Engineer: The target is a NusG-like N-terminal domain-containing protein from Bacteroidales.

Target sequence: MADSEEKNQVSWYAMRDFTRPNAKLPAYKLLAQEGLEVFTPMKEQLKIKNGKRIRENVPVLHDLLFVHGLRDDIDPIVTKTQTLQYRYKKGIQRTPITIVEKEMQRFIHVVRTSDRPKYYLPGELTPDMYGNQVRIVGGPLDTFDGKLLKLRGSKKKYLIVELKGLLSVGVEVSPEYITIE

Starting minibinder: DEEEDREFFENLEAYIRESARSPRAEAYFLRLLRLFRREYRRGGLSRNEVASEFFYFWDNPDFVYAFLSQ

Analyst: All structures and binding outcomes here are computed predictions, not measurements.

Engineer: With the starting binder as the template, determine whether predicted binding rises after E53→D and F55→V.

Analyst: No, it falls sharply. In helix 3, binder D53 keeps the salt bridge to target R94 but loses glutamate's packing against it. Binder V55 still meets target R16, F18 and Q85, and adds Y88, though valine probably covers that patch less well than a ring. Helix 1 also loses contacts with target F18, R20 and T83.

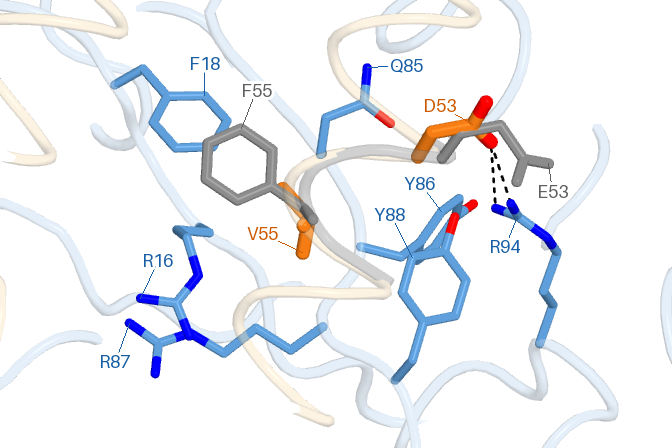
F55→V and E53→D, with old side chains gray, new ones orange, and target residues including R16, F18 and R94 blue. In every panel, a dashed line is a polar contact in that particular model; some don't hold up in repeat predictions, and the text doesn't count them.

Engineer: Quick sanity check on N11→E with Y56→F: gain, loss, or wash?

Analyst: A predicted wash. In helix 1, binder E11 stays against target F18 but leaves T83. In helix 3, binder F56 gives up tyrosine's hydrogen bonds to the backbone of target G91 and I92, yet lies against Y88, G91, I92 and R94. The hydroxyl may be dispensable, unless the replacements offset each other. Neither is kept.

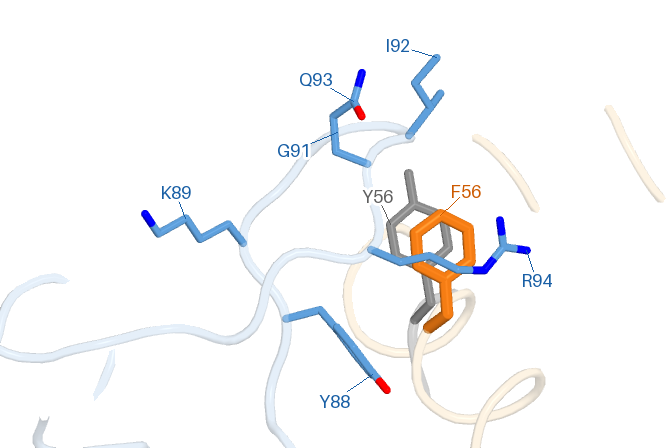
Y56→F beside target Y88, G91, I92 and R94.

Engineer: Tell me if Y56→F with D59→Y compromises binding.

Analyst: Yes, predicted binding is badly compromised, and the mutant cannot be placed reliably on the target. The template's D59, in helix 3, forms a salt bridge with target R16 and a hydrogen bond to the Y88 backbone. Since Y56→F is tolerated in the previous mutant, trading that small acid for a bulky neutral ring is the likelier cause.

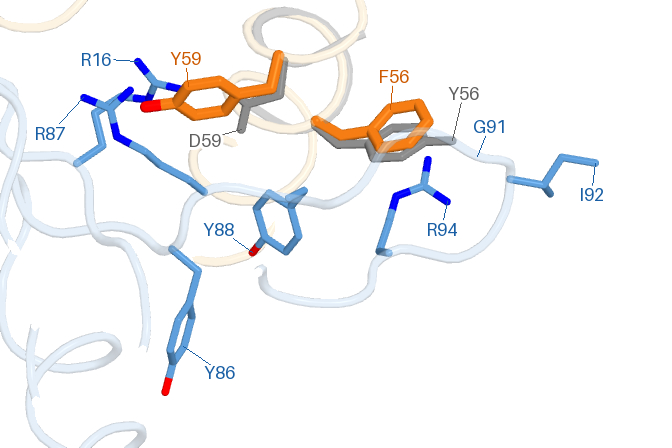
D59→Y and Y56→F laid onto the template's pose, near target R16, Y88 and R94.

Engineer: What's the binding outcome of N11→D with E18→Q in the binder?

Analyst: A predicted reduction. Binder D11 keeps target F18, loses T83 and gains a salt bridge to R20. Binder position 18, further along helix 1, only grazes target P21 in either form. The new charge pair may not repay the cost of stripping water from an acid.

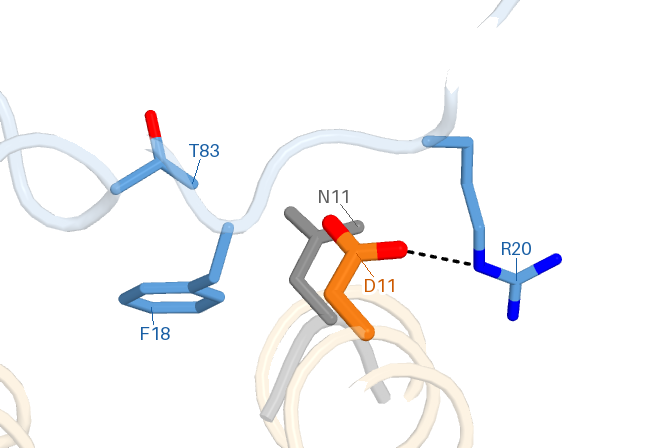
N11→D with target F18, R20 and T83.

Engineer: Can the mutant with E10→W and F55→W out-bind the template?

Analyst: No, it is predicted to fall far short, with no dependable bound arrangement. The template's E10, in helix 1, only brushes target R20, while its F55 nestles against target R16, F18 and Q85. Tryptophan may be too large for that spot, though either replacement could be responsible.

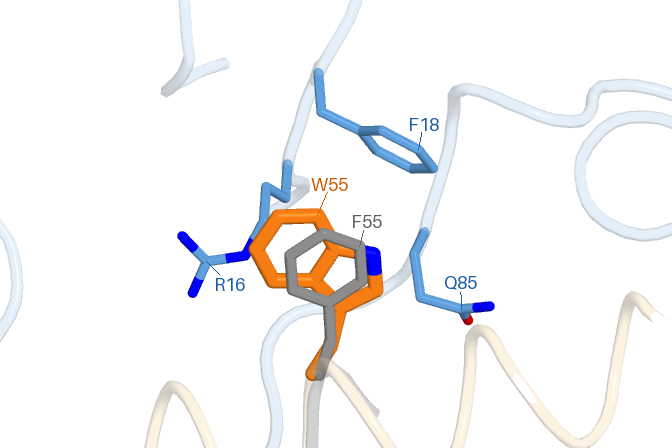
F55→W with target R16, F18 and Q85.

Engineer: Determine whether binding rises after E7→D and L12→R.

Analyst: No, predicted binding falls steeply, and the binder's placement becomes uncertain. In the template's helix 1, E7 hardly reaches target Q82, whereas L12 rests on target F18. Putting a charge where leucine meets an aromatic ring is a plausible cause.

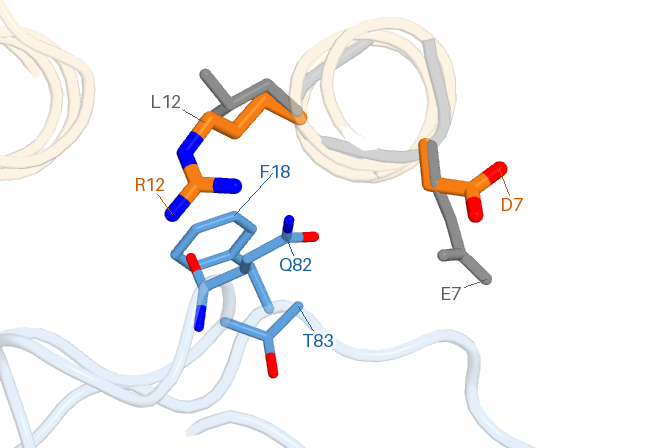
L12→R and E7→D laid onto the template's pose, near target F18, Q82 and T83.

Engineer: Quick check on E7→H with Y56→M: gain, loss, or wash?

Analyst: A predicted loss. Binder H7 makes no lasting contact, though the glutamate offers little either. Binder M56 merely skims target G91, giving up tyrosine's hydrogen bonds and its packing against Y88, I92 and R94. This target loop seems to prefer a flat ring to a flexible chain.

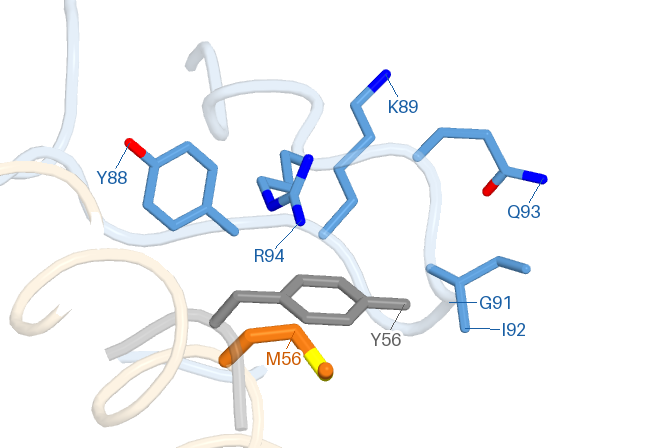
Y56→M beside target Y88, G91, I92 and R94.

Engineer: Tell me if Y15→I with Y56→W compromises binding.

Analyst: Yes, severely, in the prediction. Binder Y15, in helix 1, hydrogen-bonds to target R16 and D63 and lies against both and F18; isoleucine retains only F18. Binder W56 preserves the packing and the bond to target G91, but loses the bond to I92. More disappears at binder position 15, which suggests, without isolating it, that the tyrosine's reach and hydroxyl matter.

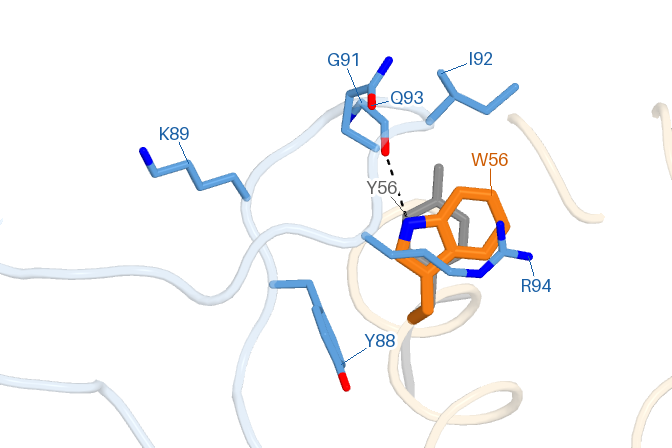
Y56→W beside target Y88, G91, I92 and R94.

Engineer: What's the binding outcome of E10→G with Y56→F?

Analyst: A predicted improvement, and both replacements enter the template. Where glutamate only brushes target R20, binder G10 hydrogen-bonds to it through the backbone. Binder F56 again trades hydrogen bonds for packing alone, and binder D59 adds contact with target R87 and a backbone hydrogen bond to K90. Because Y56→F with N11→E is a wash, glycine may be what helps, perhaps by letting target R20 approach the helix.

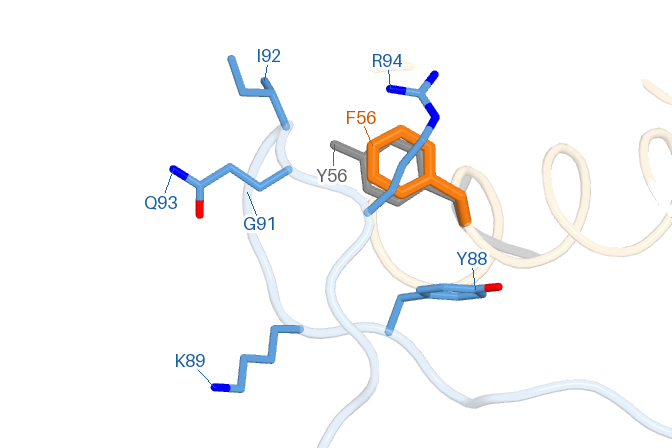
Y56→F with the target loop from Y88 to R94.

Engineer: Can the mutant with F8→Y and N11→D out-bind this new template?

Analyst: No, its computed binding falls far short. Binder Y8, in helix 1, touches target F18 and Q82 as phenylalanine does, and binder D11 again exchanges target T83 for a salt bridge to R20. Farther away, binder D59 and N60 lose contacts with target R87, K89 and K90. Both mutants carrying D11 fare worse, so an extra salt bridge is no guarantee of a gain.

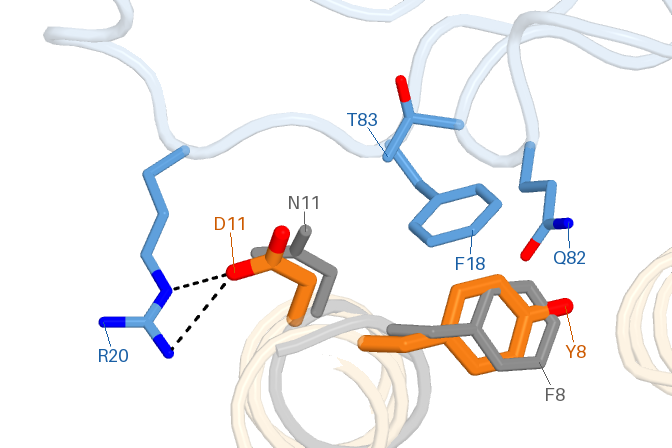
N11→D and F8→Y with target F18, R20, Q82 and T83.

Engineer: Determine whether binding rises after E4→D and L12→F.

Analyst: No, modelled binding drops a long way. Binder D4, early in helix 1, turns a faint contact with target Q82 into a hydrogen bond. Binder F12 still meets target F18, but binder F8 loses its hold on that ring. The bulkier residue may be crowding out its neighbor.

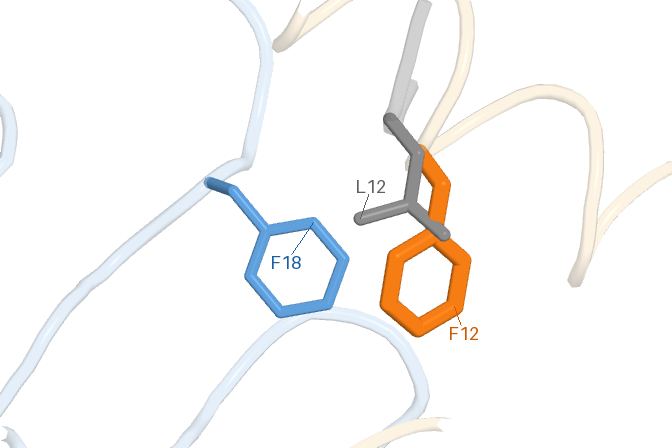
L12→F beside target F18.

Engineer: R38→A with N48→R: gain, loss, or wash?

Analyst: A large predicted loss. Binder position 38, in helix 2, has no stable target contact either way, and position 48, in helix 3, keeps touching target T79. Elsewhere, contacts with target T83, R87 and K89 are lost, while binder R47 gains a hydrogen bond to target Q82. The contacts at the replaced positions don't explain the drop.

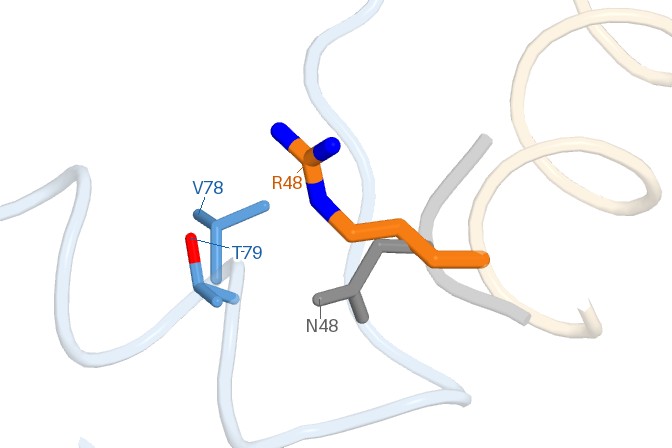
N48→R beside target V78 and T79.

Engineer: Tell me if S52→R with F63→L compromises binding.

Analyst: It doesn't; it is predicted to strengthen it, so both join the template. Binder R52, in helix 3, only grazes target Y88 and Q85, as serine does. Binder L63, in helix 4, touches target G91 and I92 more lightly than phenylalanine. These contacts leave the gain unexplained.

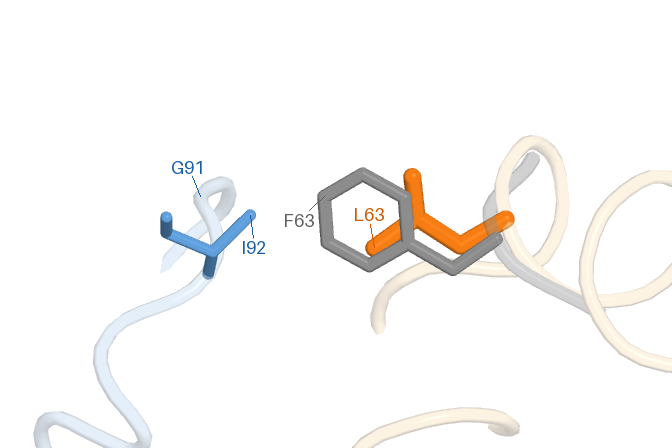
F63→L beside target G91 and I92.

Engineer: What's the binding outcome of E4→F with N60→D?

Analyst: A large predicted reduction. Binder F4 makes fuller contact with target Q82. In the loop after helix 3, binder D60 gains a salt bridge to target K90 but loses asparagine's hydrogen bonds to the K89 and G91 backbone. Aspartate lacks the amide's hydrogen-bond donor, which may be the problem. The bond from binder G10 to target R20 also goes.

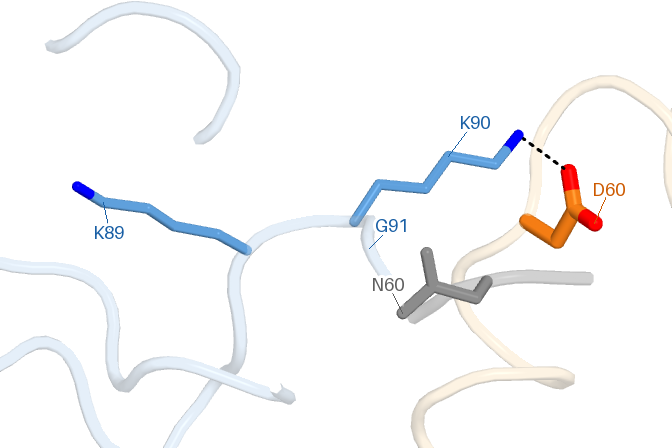
N60→D with target K89, K90 and G91.

Engineer: Can the mutant with F55→L and F56→Y out-bind the template?

Analyst: No, it is expected to fall well short. Binder L55 keeps target R16, F18 and Q85 as partners but offers them no aromatic face. Binder Y56 hydrogen-bonds to the backbone of target G91 and meets K90 and R94, but leaves Y88 and I92. Binder D59 also loses its bond to target Y88, so helix 3 may be seated less well.

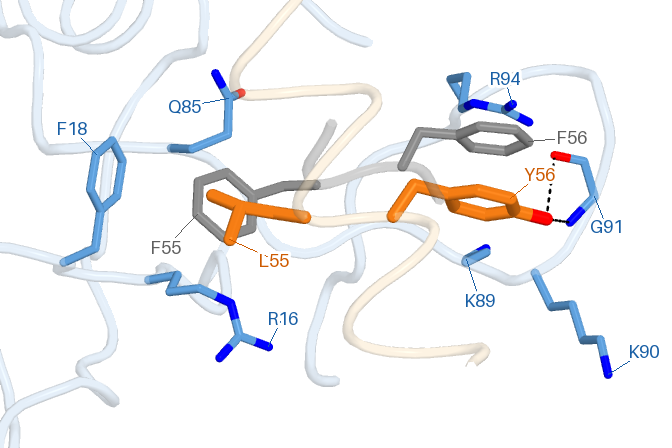
F56→Y and F55→L with target R16, F18, Q85, K90, G91 and R94.

Engineer: Determine whether binding rises after L30→R and F54→L.

Analyst: Yes, predicted binding rises, and the template takes both. Neither binder position, 30 in helix 2 or 54 in helix 3, holds a consistent target contact before or after. However, binder N48 gains a hydrogen bond to target Q85, and binder R52 settles against target Y88 and R94. The effect looks indirect, perhaps through how the binder's helices fit together.

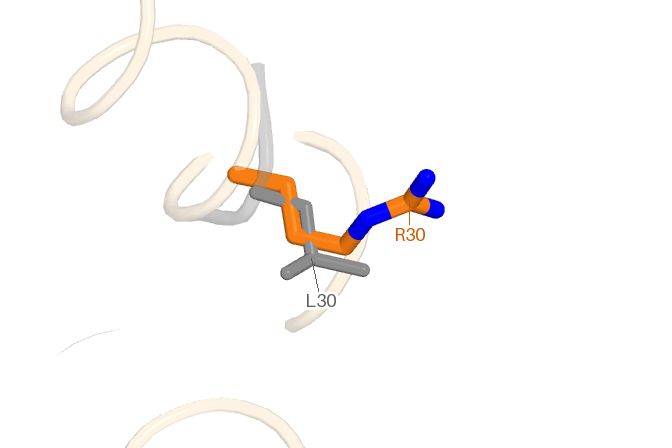
L30→R, with no target residue close enough to be drawn.

Engineer: Quick sanity check on N11→S with L63→W: gain, loss, or wash?

Analyst: A heavy predicted loss. Binder S11 stays on target F18 but lacks the hydrogen bond that asparagine now makes to R20, probably because serine is shorter. Binder W63 presses more closely on target I92, while binder N48 loses its bond to target Q85. Either replacement could carry the cost.

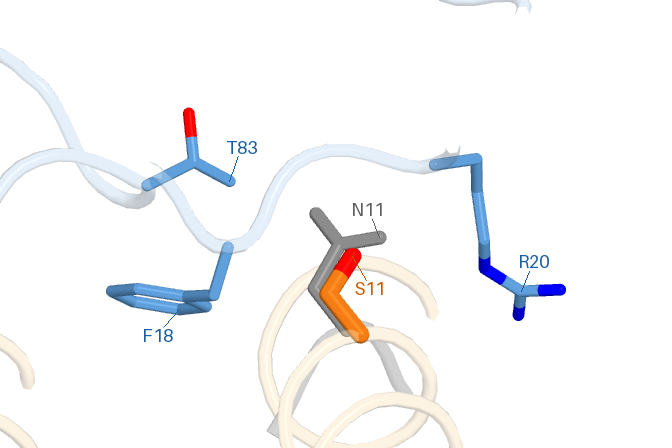
N11→S with target F18, R20 and T83.

Engineer: Which design comes out best overall?

Analyst: The one carrying E10→G, L30→R, S52→R, F54→L, Y56→F and F63→L. It is predicted to bind far better than the start, with a confidently modelled interface.

Its sequence: DEEEDREFFGNLEAYIRESARSPRAEAYFRRLLRLFRREYRRGGLSRNEVARELFFFWDNPDLVYAFLSQ

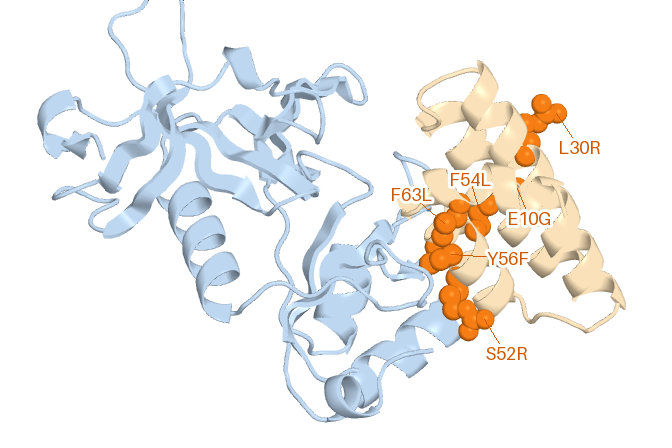
The whole final complex, with the target pale blue, the binder pale orange, and side chains that differ from the start as orange spheres.

Engineer: What does this target want from a binder?

Analyst: The replacements come in pairs, so single-position preferences are inferences. The predictions favor a fitted nonpolar cluster around target F18, built from binder F8, L12, Y15, A51 and F55. Binder Y15 also hydrogen-bonds to target R16 and D63, and an acid at binder position 59 pairs with that same arginine. Target R20 is best met by hydrogen bonds from the binder's G10 backbone and neutral N11.

Along the target loop from Y88 to R94, they favor phenylalanine at binder position 56, an amide at 60 to bond with the target backbone, arginine at 52 for packing, and glutamate at 53 to pair with target R94. Away from close contact, binder R30, L54 and L63 accompany predicted gains.

The predictions disfavor mutants that resize binder F55, put charge or extra bulk at 12, remove the ring at 15 or 56, lose the acid at 59, shorten 11 to serine, or swap asparagine for aspartate at 11 or 60, even when that adds a salt bridge.